# Shaping a minibinder for a hydrophobic face of enoyl-CoA hydratase

The chemical problem at this site was to cover a largely hydrophobic surface while also satisfying the polar backbone of a strand edge. The target was a segment of a Bacillales enoyl-CoA hydratase / 3-hydroxyacyl-CoA dehydrogenase, and the binder was a 67-residue miniprotein.

Target sequence: MTINKVTVLGAGTMGAQLAALFVNAGLKVKLLDIVVDKNDPNLIAKKSYDKITDKKRPLLFDLNLASHLTYGNFDDDLVNDDADLYIEAVKEDIEIKHAVWQLVLQHAKEDALFATNTSGIPINAIAASI

Starting binder: DDFEIIIYLWFLGQIKDEIMKYLEELVEKLEERYKKFVEKFGDKYSVFKKVEAKEDDEGNLYLRIIN

Predicted structure:
Amino acid sequence: MTINKVTVLGAGTMGAQLAALFVNAGLKVKLLDIVVDKNDPNLIAKKSYDKITDKKRPLLFDLNLASHLTYGNFDDDLVNDDADLYIEAVKEDIEIKHAVWQLVLQHAKEDALFATNTSGIPINAIAASI
Amino acid sequence: DDFEIIIYLWFLGQIKDEIMKYLEELVEKLEERYKKFVEKFGDKYSVFKKVEAKEDDEGNLYLRIIN
């Protein structure tokens, strides 16, 4: 397997930085977060997408790389996702991390890789609920 | 001035050596792209210092990213 498609789970500051890093490396990246408004379900991820692709202060080395970045939400955009690598960067809360991973594992392809960004929660605790 | 990002991998039944190989290939791709970017746009993007795939003392695999 080669890692070419990455799905970033959590569109906060860390998630945006990770998404930009992998897009700058030429990978295809999907950036996802929760639905907070049914009439604008991608509101959270879109705000980070706009920061990453901002023409004045972009996080991307070349704005042409924006074609490698897409955004969405956990409810709509995991069911058909075929990422090679899932990187979790949601809130540092074990219950939230478990809920996100339970959704991912319902849809992820068999050979997908899973990763988490954490500084305080033991990796065993994140993995144990799965 | 170093900012460090640590991304720990966990896996379901995959063989660790195969995972490490995939991570090393990813690191190589990241480094190649940064090299090409610096060649094209010059030294004002010399902020990124290192990306590496590592294993800790407990056997956990991770990516380490230093800006």
């Amino acid at each position: 397997m080669t890692i070419n498609k990455v799905t970033v789970l959590g569109a906060g500051t860390m998630g945006a930085q990770l998404a930009a890093l992998f897009v700058n490396a030429g990978l295809k990246v999907k950036l996802l977060d929760i639905v907070v408004d049914k009439n604008d379900p991608n509101l959270i991820a879109k705000k980070s997408y706009d920061k990453i692709t901002d023409k004045k202060r972009p996080l991307l080395f070349d704005l042409n790389l924006a074609s490698h970045l897409t955004y969405g939400n956990f409810d709509d955009d995991l069911v058909n996702d075929d990422a090679d690598l899932y990187i979790e960067a949601v809130k540092e809360d074990i219950e939230i991390k478990h809920a996100v991973w339970q959704l991912v594992l319902q849809h992820a392809k068999e050979d997908a890789l899973f990763a988490t960004n954490t500084s305080g929660i033991p990796i065993n605790a994140i993995a144990a609920s799965i | 001035d170093d900012f460090e990002i640590i991304i720990y991998l966990w896996f379901l039944g995959q063989i660790k050596d195969e995972i490490m190989k995939y991570l090393e290939e990813l690191v190589e791709k990241l480094e190649e792209r940064y090299k090409k970017f610096v060649e094209k746009f010059g030294d004002k993007y010399s902020v990124f210092k290192k990306v590496e795939a590592k294993e800790d003392d407990e056997g956990n695999l991770y990516l380490r990213i230093i800006n």

All structures and binding changes came from computer prediction, with nothing measured at the bench. Each design was built on and compared with the reference, meaning the best binder so far. Substitutions are always in the binder.

## 1. L9->F, Y22->F

L9, on the binder's first strand, touched target A115, while helical Y22 touched target M1 and L113. This variant was predicted to bind far more strongly and became the reference. F9 added target L85, and binder F22 lay against target I3 and L27. Either the larger strand residue or the hydroxyl-free ring may have suited these nonpolar surroundings.

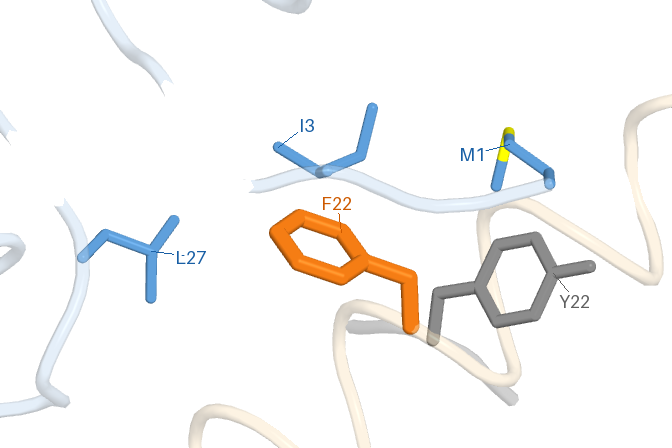
Y22->F near target M1, I3 and L27, with the old binder overlaid on the new pose (old side chain gray, new orange, target residues blue). Here and below, any dashes link polar atoms that lie close in one sampled model; some don't hold up in repeat predictions, and the text doesn't count them.

## 2. F9->L, Y34->R

F9 contacted target L85 and A115, and helical Y34 met target F61. Swapping in this pair gave a weaker predicted binder. R34 still reached F61, but L9 lost L85, suggesting that leucine filled the space less well, though arginine could have contributed.

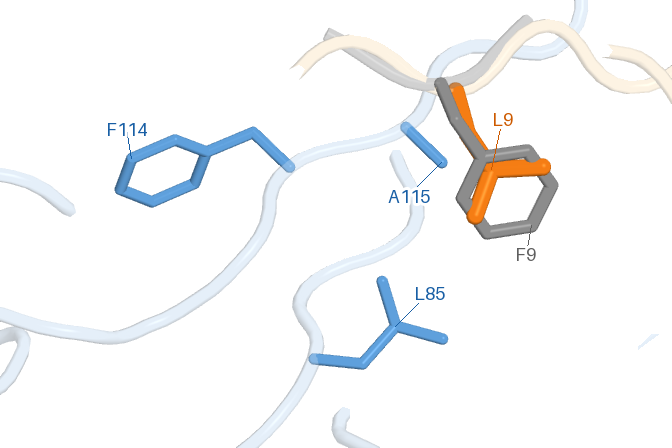
F9->L with target L85, F114 and A115.

## 3. W10->Q, I15->L, F41->V, S46->M

Strand residue W10 covered a broad patch including target W101, F114 and I130. I15 grazed target L113, F41 grazed target F61, and S46 had no lasting partner. Predicted affinity stayed about the same, so the reference stood. Q10 touched only target F114 and A127 but kept its backbone hydrogen bond to F114, and the other three made no stable contact. Tryptophan's bulk was apparently dispensable.

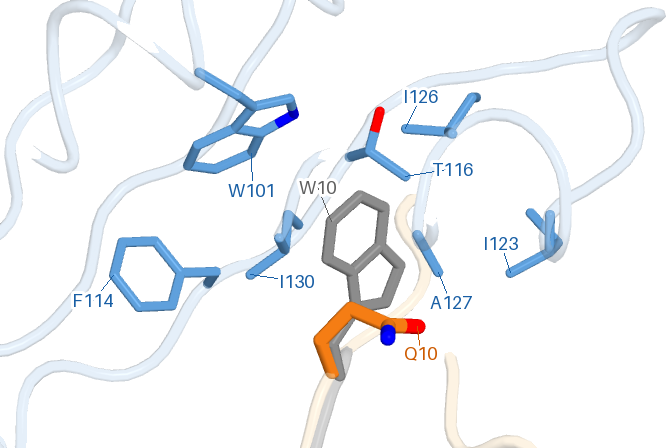
W10->Q with target W101, F114, A127 and neighbors.

## 4. L30->F, F37->W

On the binder's helix, L30 touched target L21, N24 and A25, and F37 touched target F61. Modelled binding deteriorated. Both new rings met F61, but F30 gave up L21 and A25, and binder I7 lost target F22 and I87. The extra bulk may have disturbed the fit.

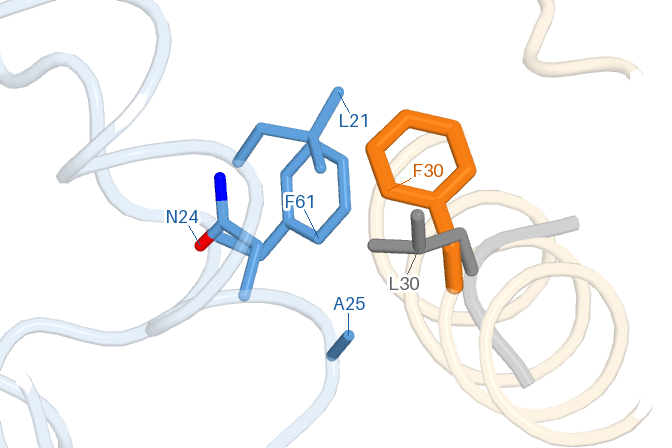
L30->F with target L21, N24, A25 and F61.

## 5. L26->H, L63->E

Helical L26 rested on target F22 and A25, while L63, on the third strand, only brushed target F22. Much weaker binding was predicted. H26 kept those partners and added target L21, and E63 grazed target L21 and F22. Placing polar groups against this greasy surface was probably costly.

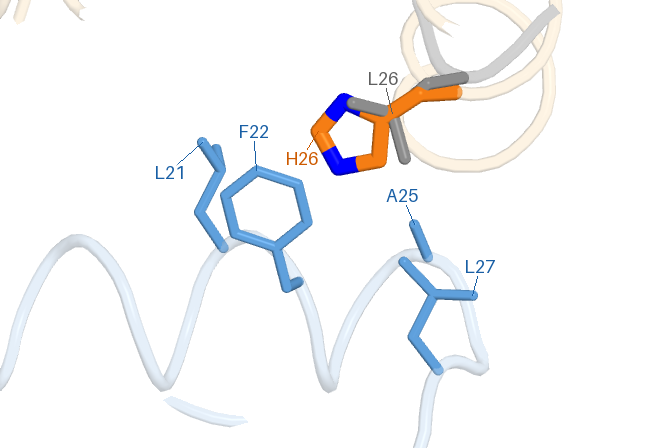
L26->H with target L21, F22, A25 and L27.

## 6. W10->Y, Y34->N

W10 spanned the patch around target F114, and Y34 touched target F61. With these substitutions the binder came out stronger in the prediction and became the reference. Y10 kept the backbone bond and packed against target F114, A115, T116, A127 and I130, while N34 still met F61. Smaller side chains may have fitted more easily, but the contacts offered no clear explanation.

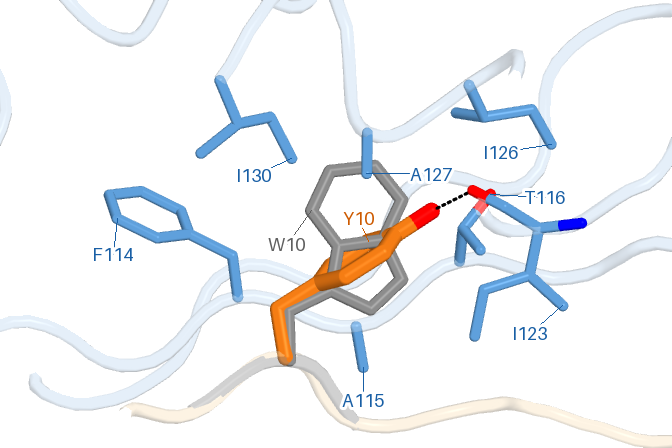
W10->Y with target F114, A127, I130 and neighbors.

## 7. I6->M, I7->K

In the first strand, I6 hydrogen-bonded through backbone to target N117, and I7 nestled among target L18, F22, I87, T116 and N117. Predicted affinity fell sharply. The pose shifted, M6 lost contact, and K7 made only a backbone bond to N117. A charged side chain probably could not occupy isoleucine's hydrophobic seat.

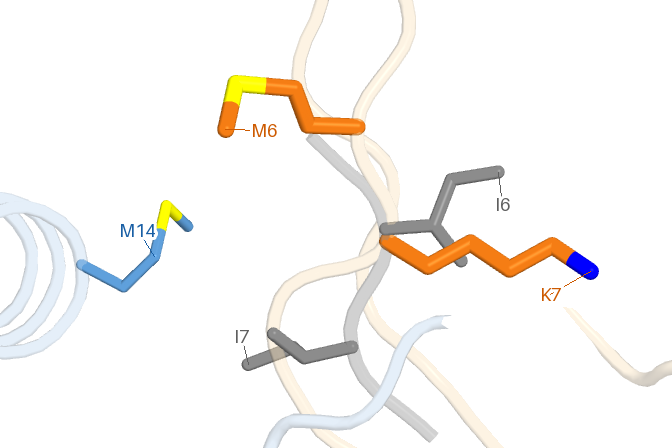
I7->K and I6->M near target M14, with the old binder overlaid on the new pose.

## 8. F3->K, I6->H, I7->K, L26->I

Strand residue F3 touched target M14 and Q17, I6 bonded to target N117, I7 filled the cluster around target L18, and L26 met target F22 and A25. Computed binding deteriorated greatly. The pose moved again, with K3 and H6 detached and K7 hardly reaching N117, although I26 kept its partners. Lysine at position 7 was again a likely culprit.

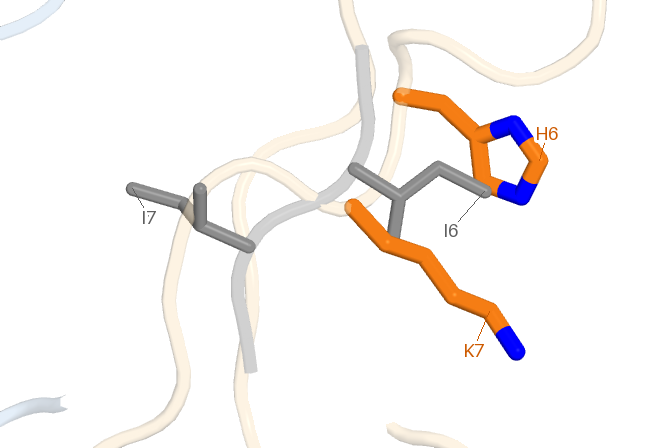
I7->K and I6->H, with the old binder overlaid on the new pose and no target residue close enough to draw.

## 9. F3->H, E4->T, Y10->R, F22->R

F3 touched target M14 and Q17, E4 skimmed M14, Y10 lay by target F114, and binder F22 met target I3 and L27. This design was expected to bind more weakly. H3 and T4 had no stable partners, R10 kept the backbone bond with less packing, and R22 hydrogen-bonded to the backbone of target M1. That bond presumably could not repay the lost aromatic packing.

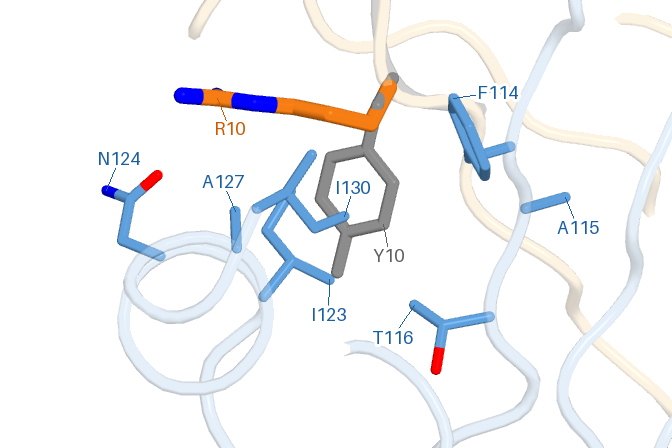
Y10->R with target F114, A127, I130 and neighbors.

## 10. I7->L, L63->M

I7 sat among target L18, F22 and I87, and L63 brushed target F22. The swap left a binder predicted to match the reference, and it was not carried forward. L7 retained all three hydrophobic partners, and M63 stayed peripheral. Both positions seemed to tolerate another aliphatic side chain.

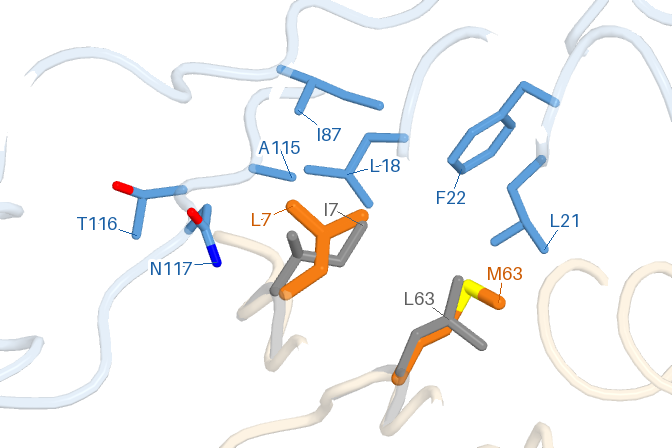
I7->L and L63->M with target L18, L21, F22, I87 and neighbors.

## 11. Y8->P, L26->Y

Y8 paired with the backbone of target T116 and touched target T118 and I123, while L26 met target F22 and A25. Predicted affinity dropped steeply. The pose shifted and P8 retained only I123, although Y26 gained a hydrogen bond to the backbone of target L21. Proline has no amide hydrogen and probably broke the strand pairing, but tyrosine's bulk may also have mattered.

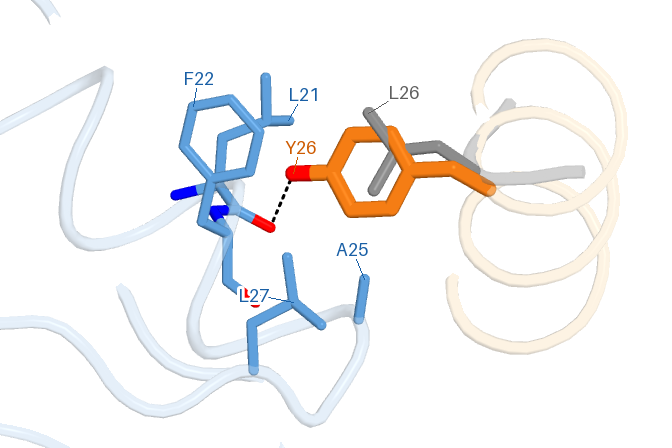
L26->Y with target L21, F22, A25 and L27.

## 12. F9->D, Y10->E, V47->K, N67->D

F9 and Y10 covered target L85, F114 and A115, loop residue V47 touched target F61, and terminal N67 hydrogen-bonded to target Q17. Binding worsened in the model. The pose changed and all three acidic residues lost contact, while K47 bonded to the backbone of target P58. The carboxylates on the first strand likely preferred water to this nonpolar surface.

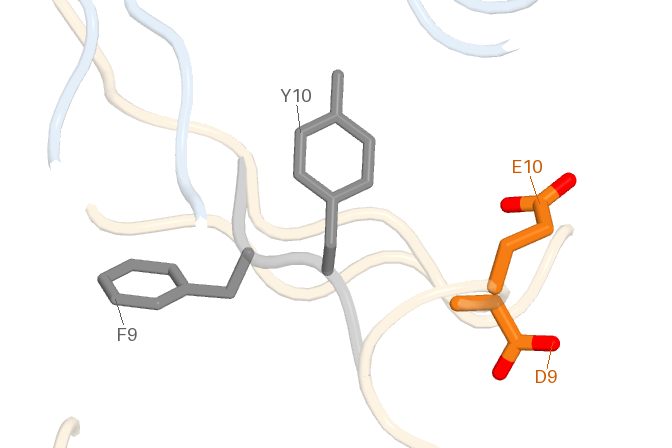
Y10->E and F9->D, with the old binder overlaid on the new pose and no target residue close enough to draw.

## 13. F3->H, I7->N

F3 lay on target M14 and Q17, and I7 occupied the cluster around target L18. The variant was predicted to bind far more weakly. H3 lost contact and N7 touched only M14. Even an uncharged polar residue seemed unsuited to position 7, though losing F3 may have added to the damage.

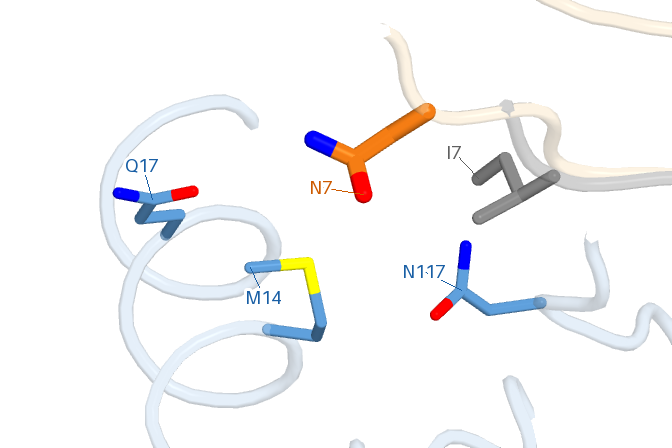
I7->N near target M14, Q17 and N117, with the old binder overlaid on the new pose.

## 14. N34->H, L63->E

N34 touched target F61, and L63 brushed target F22. Swapping both produced a much weaker predicted binder. H34 kept F61 and E63 grazed target L21 and F22, so the contacts explained little. Design 5 also carried E63, hinting at a penalty for charge beside these hydrophobic residues.

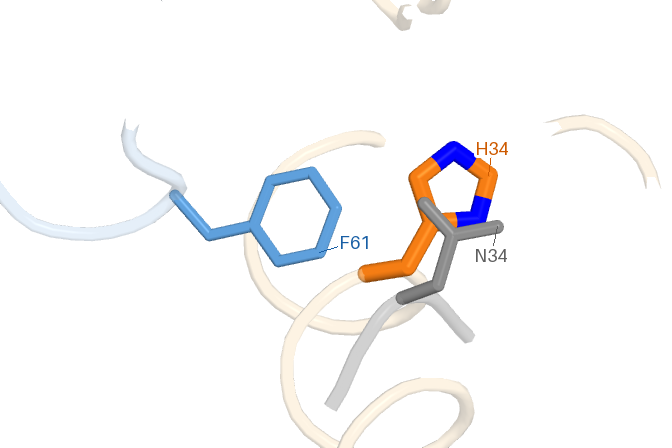
N34->H with target F61.

## 15. Y10->E, E18->D, R33->N, N67->D

Y10 paired with target F114, and helical E18 touched target M1. R33 bonded to the backbone of target N24 and touched target F61, while N67 bonded to target Q17. Computed affinity fell a long way. D18 and N33 kept their packing, but E10 detached and the bonds to N24 and Q17 disappeared. As in design 12, glutamate seemed incompatible with the pairing at position 10.

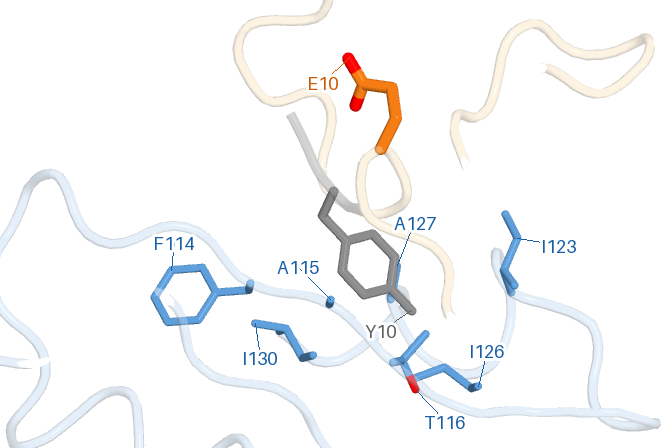
Y10->E with target F114, A127, I130 and neighbors.

## 16. L12->I, R33->K, V47->P, N67->V

Loop residue L12 had no lasting partner, R33 engaged target N24 and F61, V47 touched F61, and N67 bonded to target Q17. Predicted binding improved, making this the reference. I12 stayed free, K33 preserved arginine's contacts, P47 added target L59, and V67 packed against Q17. Binder Y45 also gained target R57. Proline may have steadied the loop, but no single substitution could be credited.

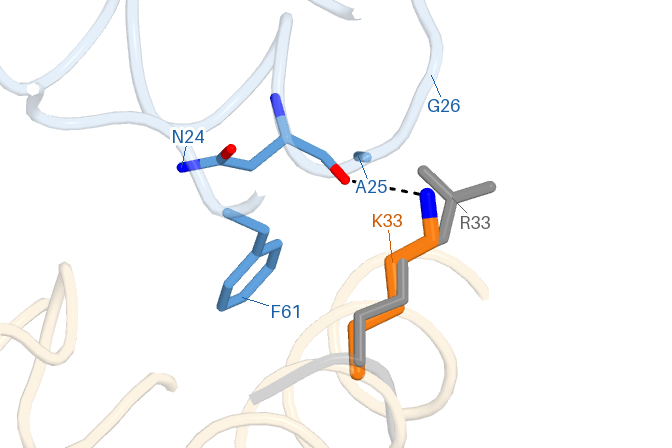
R33->K with target N24, A25, G26 and F61.

## The final binder and what the predictions favored

Design 16 was the best overall, with a confidently modelled interface and far stronger predicted binding than the start. It carried L9->F, W10->Y, L12->I, Y22->F, R33->K, Y34->N, V47->P and N67->V.

Final sequence: DDFEIIIYFYFIGQIKDEIMKFLEELVEKLEEKNKKFVEKFGDKYSPFKKVEAKEDDEGNLYLRIIV

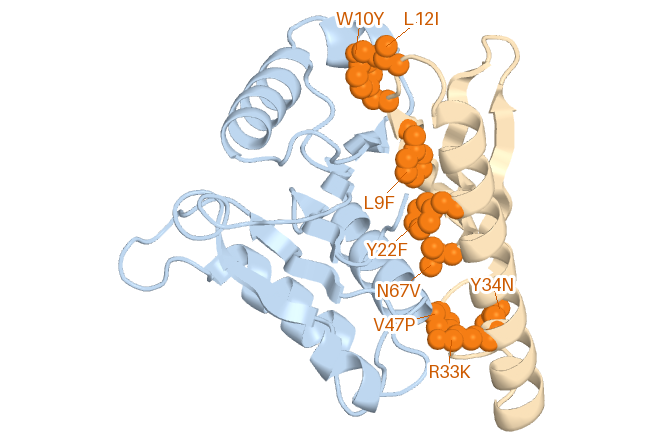
The whole final complex, with the target pale blue, the binder pale orange and side chains changed from the start as orange spheres.

The predictions favored a binder strand paired through positions 6, 8 and 10 with the backbone of target F114 to T118. Along it, they favored isoleucine or leucine at 7 against target L18, F22 and I87, phenylalanine at 9 against target L85, and nonpolar residues at 3 and 5 over target M14. Position 10 fared best as tyrosine, although glutamine was tolerated.

On the helix, the preferred designs had phenylalanine at 22 by target I3, leucines at 26 and 30 over target A25, and a long basic residue at 33 reaching the backbone of target N24. Binder N34, F37, P47 and F48 surrounded target F61.

Substitutions came in groups, so individual effects remained inferences. Still, the predictions argued against polar residues at 7, proline at 8, acids at 9, 10 or 63, and larger rings at 26, 30 or 37.